# Side-chain replacements in a minibinder against a bacterial response regulator

The target is a bacterial response regulator transcription factor.

Target sequence: MEKITVLVADDHQQFREGIKMMLRRESDIEVIGEALTGVEAIRMAANLQPDLVLMDLQMPDLNGIDSTREIVATSPHIRVLMLTMYDDSDSVFAAIRAGARGYLLKGADKAEMLRAIRAVHNGEAIFGPAIAVRLAQYFSLTAASPIAVAFPELSEREREIVAMISRGFTNQEIANRLMINLKTVRNHVSNIFNKLQISDRAQAVVLAQKRLSSEDN

Starting minibinder sequence: MSPEEERAKRARINQLYTQVYDLMQDWRDLREASAVSGGATRRELHKQDRETAEEIADKIEEVLALYAL

Predicted starting complex, target first:
Amino acid sequence: MEKITVLVADDHQQFREGIKMMLRRESDIEVIGEALTGVEAIRMAANLQPDLVLMDLQMPDLNGIDSTREIVATSPHIRVLMLTMYDDSDSVFAAIRAGARGYLLKGADKAEMLRAIRAVHNGEAIFGPAIAVRLAQYFSLTAASPIAVAFPELSEREREIVAMISRGFTNQEIANRLMINLKTVRNHVSNIFNKLQISDRAQAVVLAQKRLSSEDN
Amino acid sequence: MSPEEERAKRARINQLYTQVYDLMQDWRDLREASAVSGGATRRELHKQDRETAEEIADKIEEVLALYAL
Repeated sequence: MEKITVLVADDHQQFREGIKMMLRRESDIEVIGEALTGVEAIRMAANLQPDLVLMDLQMPDLNGIDSTREIVATSPHIRVLMLTMYDDSDSVFAAIRAGARGYLLKGADKAEMLRAIRAVHNGEAIFGPAIAVRLAQYFSLTAASPIAVAFPELSEREREIVAMISRGFTNQEIANRLMINLKTVRNHVSNIFNKLQISDRAQAVVLAQKRLSSEDN
Repeated sequence: MSPEEERAKRARINQLYTQVYDLMQDWRDLREASAVSGGATRRELHKQDRETAEEIADKIEEVLALYAL
């Protein structure tokens, strides 16, 4: 009654047997089915209504991401935890967008896996430290814009404004685009000039164009 | 570190992961909207995209710091 019911969806028999053996020692978790394909995972999830599906990404017929999307669409209370060999950010994003609440590598140790199963059952999201490192790398590179690299001394809002200055926008055009009043833009421009140790807008344009056009290696 | 502090650390990690999960859904919606937009609307959506990515990165870095990595 208070056991977490689990469906294991993976096409590799030795891996499924390992998971079942590991979970048998846990009094609060019970494996109630196994699926070998994505289509079978969808059918069995509908029929068995497990609390959680351990879903492999690569399976015959239908991959685990598409299977997750269908399961969550038809039974949104079923939680999906991806358990896979793949750590690329595109796979992680696709799984999360499909509705997976967690994503672990198959190399995760027993303690990490048990914590993830319990956390996802409780409504939390979990990625594990290996996936967290991959996501941090990805989002740090994506968040880094040329303007952020060129002007580390400026705030995010100030970087936005200096980029528009370099493209020839007036303070009024900046105010309209950012949905702020002209006085606020003027204050930001003054702070930008002070931080960059320049005295006028022409110097800001030259500096921004130079820093933004530099070749980095 | 006391057992209470350890439990608080684990709870904080899980909270941050859940916030990251929600932000990643928002981030993908923004990228899809920008792909079919143009002009000033697309530029505004790209700004929001970058801000969301930065917030995600900051929260993940906090998770990694809590793991002592």

All structures and outcomes described here are computed predictions, not measurements.

## The central hydrophobic patch

Y21T, in helix 1 of the binder, gives a large predicted loss against the starting design, which remains the baseline. The tyrosine lies against target I96, R101, A125 and F127 and hydrogen-bonds to the backbone of A100. Threonine only grazes R101, A125 and F127. Although it also carries a hydroxyl, it is probably too short to fill the site or reach that backbone.

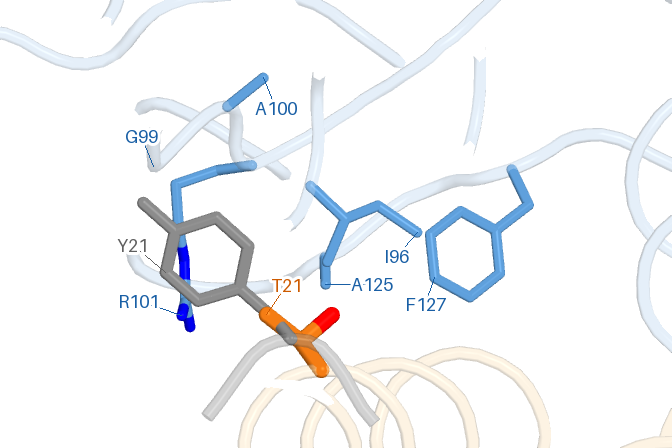
Y21T near target I96, A100, R101, A125 and F127, with the old side chain in gray, the new one in orange and target residues in blue. These views use one predicted model apiece and draw its polar contacts as dashes; only those that persist from model to model count as bonds in the text.

With I60L, in helix 2, predicted affinity increases sharply, and this design becomes the baseline. Both side chains contact target A132, L135 and A136, so the partners alone do not explain the gain. Leucine branches farther from the backbone and generally suits a helix better, which may let it settle more comfortably against this nonpolar surface.

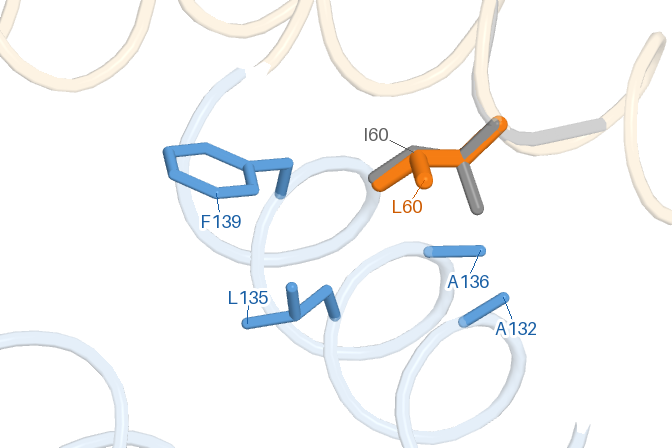
I60L beside target A132, L135, A136 and F139, with the old binder superimposed on the new pose.

The helix 1 replacement Y17R makes the design far less likely to bind, by the model, and is dropped. Tyrosine covers target I126, F127, G128 and A132 and hydrogen-bonds to the G128 backbone. Arginine engages only F127, through packing and a backbone hydrogen bond, and the binder moves on the target. A flexible, charged chain appears to be a poor substitute for a flat ring on this largely nonpolar loop.

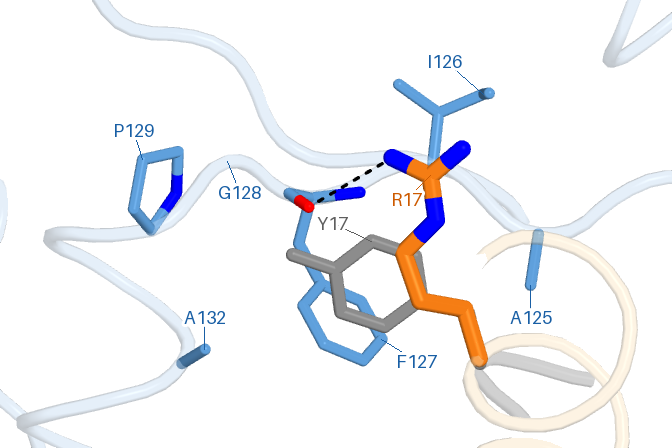
Y17R with target residues A125 to P129 and A132.

## Helix 2 and the borders of the patch

H46E/A57L, a pair in helix 2, underperforms in silico and is not kept. Binder H46 touches target V149 and hydrogen-bonds to its backbone, whereas glutamate finds no lasting partner. At position 57, alanine rests against target F139, while the larger leucine meets A136 and S140 instead. Either the lost histidine contacts or the added bulk could be responsible.

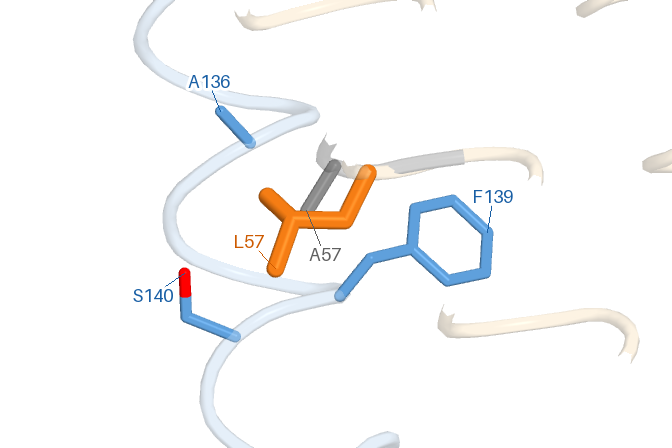
A57L among target A136, F139 and S140.

Predicted binding is weaker with Q25Y in helix 1, so glutamine stays. Its amide hydrogen-bonds to target R97 and to the backbone of I96, while tyrosine only brushes those residues. The long, rigid ring probably cannot place its polar group where these bonds form.

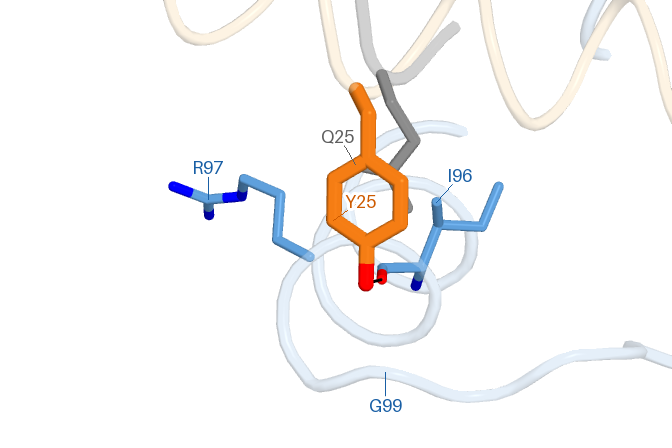
Q25Y next to target I96, R97 and G99.

H46Q, in helix 2, leaves predicted affinity about level, and the baseline stands. Glutamine still lies against target V149 but lacks histidine's hydrogen bond to the backbone there. That bond therefore seems to contribute little.

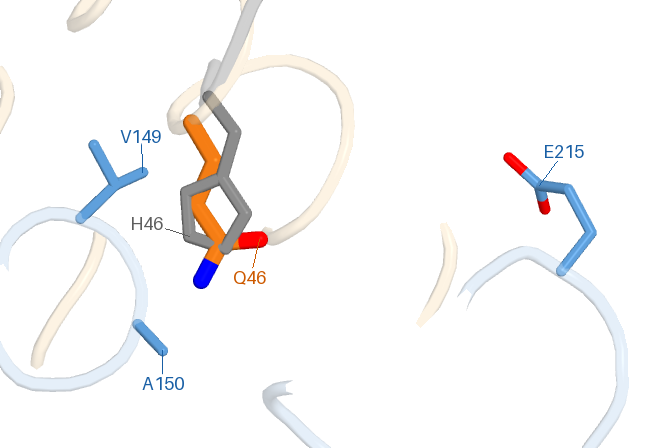
H46Q with target V149, A150 and E215.

M24A/L60S, with a replacement in each helix, brings a large predicted loss and is discarded. Binder M24 reaches target F93, I96, L135 and F139, whereas alanine scarcely reaches even I96. Serine at position 60 retains target L135 and A136 but loses A132, and it sets a hydroxyl against a nonpolar surface. Both replacements remove hydrophobic bulk from the center of the interface, a likely cause of the loss, but their shares cannot be separated.

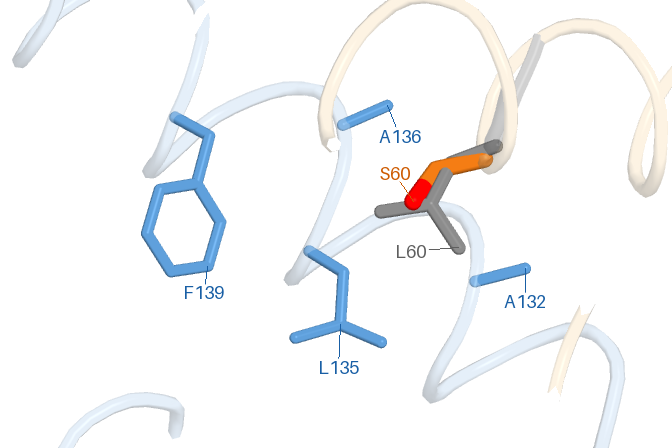
L60S facing target A132, L135, A136 and F139.

## The helix ends and outer contacts

R10Y/D49M outperforms the baseline in silico and takes its place. Early in helix 1, binder R10 sits close to target R115, pairing two positive charges. Tyrosine preserves the contact without the charge and adds a hydrogen bond to R115. In helix 2, D49 has no consistent partner, while methionine reaches target V149. Relief of repulsion and added nonpolar contact are both plausible contributors. Salt bridges also appear from binder R31 to target E156 and from binder R43 to target D216.

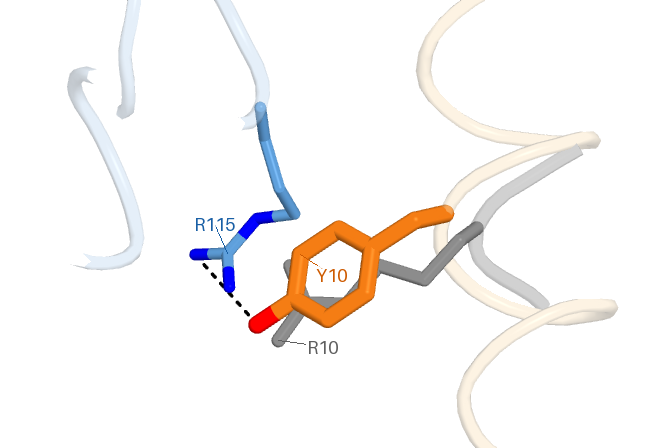
R10Y beside target R115.

The helix 2 pair E54A/E61H makes no clear difference to predicted binding and is not adopted. Position 54 only skims target A143 as either glutamate or alanine. Position 61 lightly touches target A136, and histidine adds an equally faint contact with S140. Both sites seem too marginal for these replacements to matter.

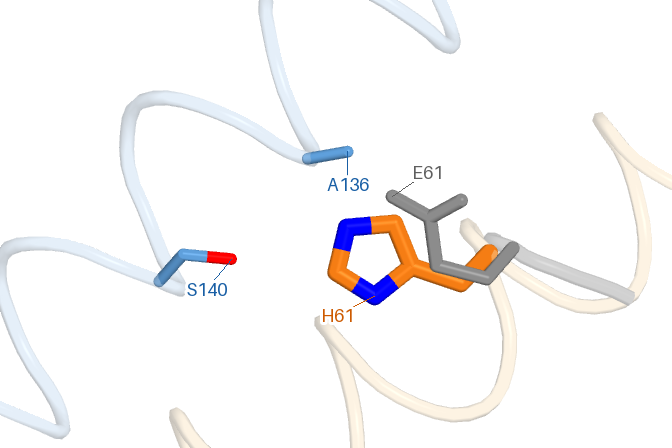
E61H near target A136 and S140.

Predicted affinity decreases with R43M/L64Y, at opposite ends of helix 2, and the baseline is retained. Methionine exchanges the salt bridge with target D216 for contact with S214. Binder L64 lies across target A132 and V133, but tyrosine keeps only V133, and binder Y17 and Y67 both lose their packing against target G128. The larger ring may fit poorly here, although this design does not separate its effect from that of R43M.

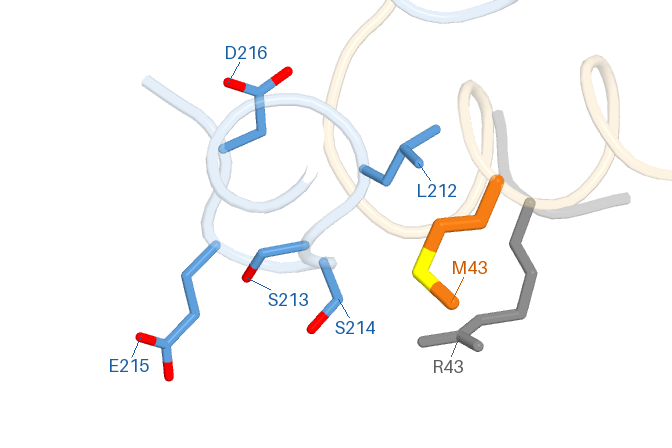
R43M alongside target residues L212 to D216.

W27F/H46Q is about as likely to bind as the baseline, by the model, and is set aside. In helix 1, phenylalanine preserves tryptophan's contacts with target F93, F139 and T142, giving up only Y138. Binder position 46 touches target V149 as either residue. The smaller ring appears sufficient for this aromatic cluster.

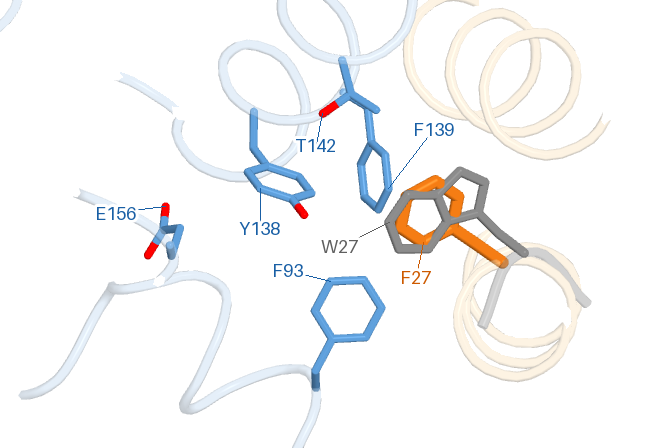
W27F with target F93, Y138, F139, T142 and E156.

Reversing a charge in helix 2 with R43E has little effect on predicted affinity, and arginine is kept. Glutamate contacts target S214 and puts a negative charge near D216, the former salt-bridge partner. The bridge from binder R31 to target E156 also disappears. Tolerance of all this suggests that these outlying charge pairs add little.

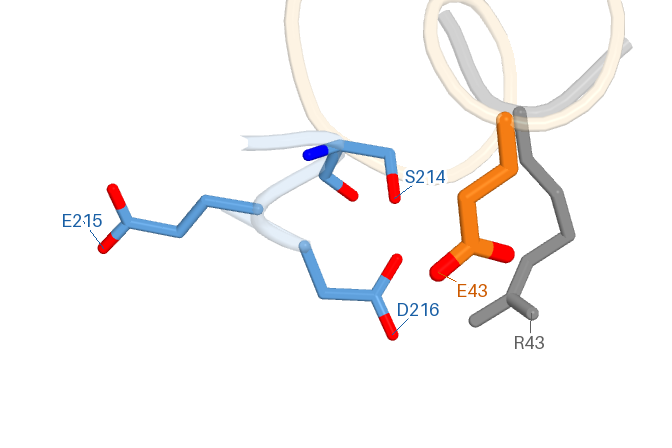
R43E near target S214, E215 and D216.

## The surfaces around target F93, R97 and V149

D29Y, in helix 1, performs on a par with the baseline in silico and is not carried forward. Aspartate forms a salt bridge with target R97, whereas tyrosine makes no persistent contact. The bridge may be dispensable because binder E32 can also pair with R97.

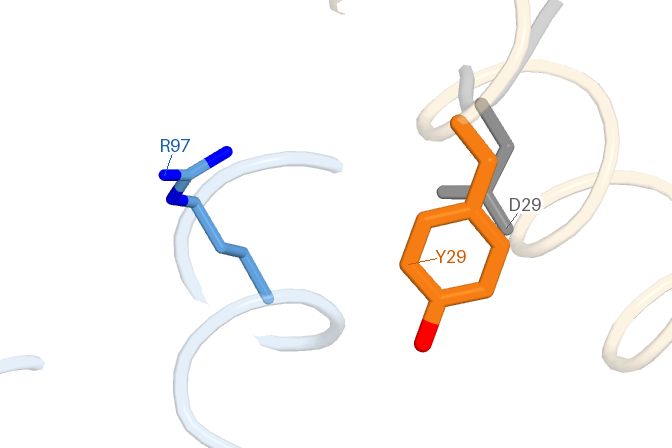
D29Y and target R97.

W27F/M49Q yields neither a predicted gain nor a loss, so the baseline holds. Here phenylalanine keeps target F139 and T142 but loses F93 and Y138, and glutamine contacts target V149 as methionine does. Binder R31 and R43 lose their salt bridges, with R31 hydrogen-bonding to target Y138 instead. Unless opposing effects cancel, position 49 does not need a strictly nonpolar side chain.

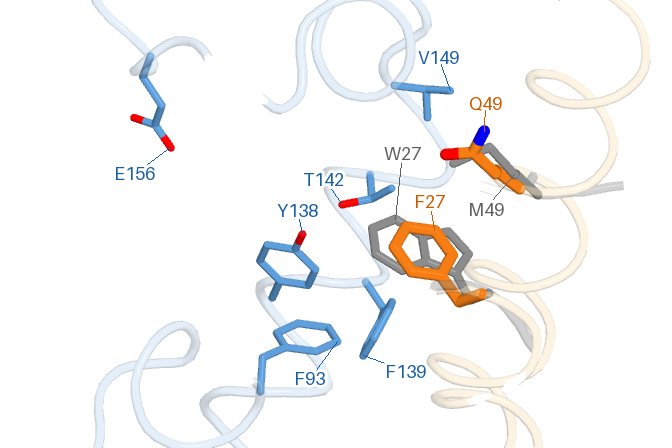
W27F/M49Q with target F93, Y138, F139, T142 and V149.

Predicted binding is stronger with R28L/E61H, and both replacements enter the baseline. In helix 1, binder R28 holds a positive charge near target R97. Leucine removes that charge and nestles against F93 and R97, while binder Q25 regains hydrogen bonds to target R97 and the I96 backbone. Binder H61 makes only glancing contact with target A136 and S140. Exchanging repulsion for packing is a plausible explanation, consistent with the neutral outcome of E54A/E61H, but R28L is not tested alone.

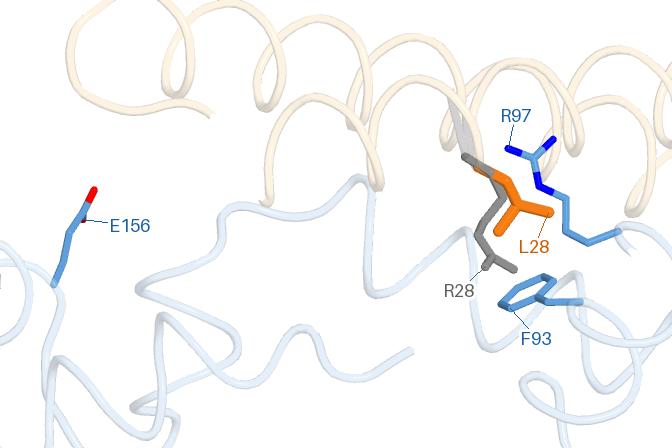
R28L beside target F93, R97 and E156.

With Q25H, predicted affinity is essentially unchanged, and the baseline keeps glutamine. Histidine maintains the hydrogen bond to target R97 and leans on I96 instead of bonding to its backbone. Set beside Q25Y, this suggests that the site accepts a compact polar side chain that can still engage R97.

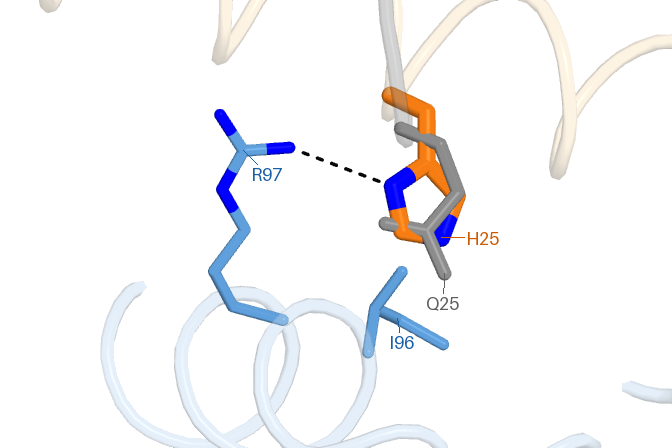
Q25H next to target I96 and R97.

R31T/I56W underperforms by a wide margin in silico and is rejected. In helix 1, R31 has only fleeting contact with target F93 and Y138, and threonine has no stable partner. In helix 2, I56 sits against target F139, whereas tryptophan reaches F93 and Y138 and hydrogen-bonds to the L135 backbone. The binder settles in a different position, parting its M24, W27 and A53 from target F139, T142 and A143, respectively. The bulky ring may pry the surfaces apart, though a contribution from R31T cannot be excluded.

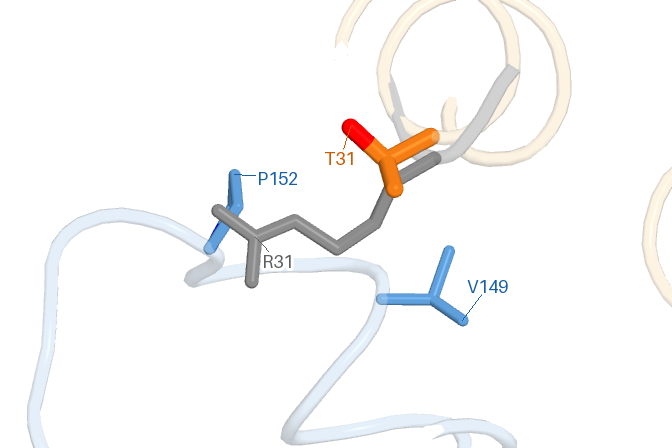
R31T with target V149 and P152, the old binder overlaid on the new pose.

H46Q/E62Q, in helix 2, is neutral by the model and leaves the baseline in place. Binder H46 has no regular partner in this baseline, and glutamine gains both contact with target V149 and a hydrogen bond to its backbone. Position 62 does not engage the target as either residue. As with H46Q alone, the bond to V149 seems to count for little.

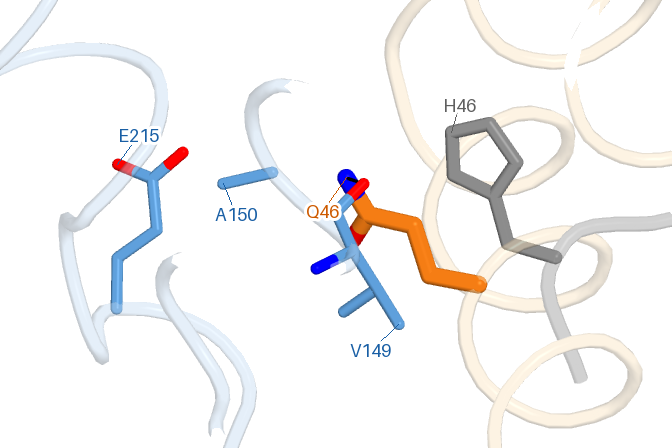
H46Q near target V149, A150 and E215.

## The interface as a whole

The best design overall carries R10Y/R28L/D49M/I60L/E61H. Its predicted binding is far stronger than that of the starting design, and its interface is modelled with confidence.

Final minibinder sequence: MSPEEERAKYARINQLYTQVYDLMQDWLDLREASAVSGGATRRELHKQMRETAEEIADKLHEVLALYAL

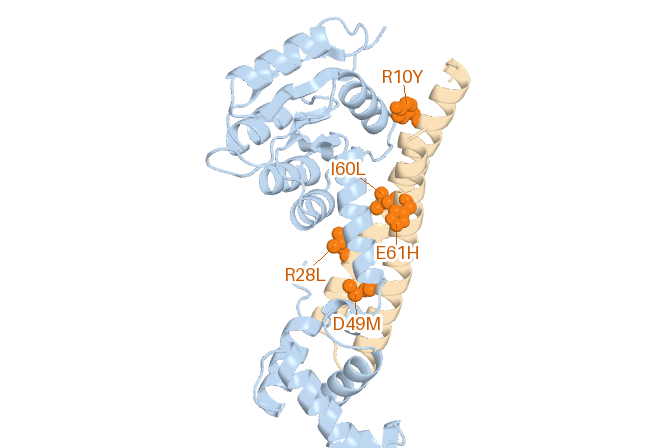
The final complex, with the target in pale blue, the binder in pale orange and the side chains that differ from the start as orange spheres.

The predictions favor a binder that closely covers the hydrophobic surface formed by target F93, I96, F127, A132, L135 and F139. On helix 1, this means tyrosines at positions 17 and 21, which combine broad packing with hydrogen bonds to the target's loop backbones. Methionine at 24 and an aromatic ring at 27, either tryptophan or phenylalanine, extend the cover. On helix 2, leucine is strongly preferred to isoleucine at 60. Binder I56, A57 and L64 complete this face, although the evidence for them, as for M24, comes from paired replacements.

At the rim, the predictions favor uncharged side chains opposite target R115 and R97, such as tyrosine at binder position 10 and leucine at 28, each also tested only in a pair. Position 25 suits a modest-sized hydrogen-bonding residue, glutamine or histidine. Binder positions 29, 43, 46, 49, 54, 61 and 62 each tolerate at least one replacement, and outlying salt bridges and hydrogen bonds offer little predicted benefit.

The changes to avoid are those that accompany predicted losses: small or charged residues in place of the central rings and hydrophobic side chains, tyrosine at 25, and extra bulk where helix 2 already lies close against the target.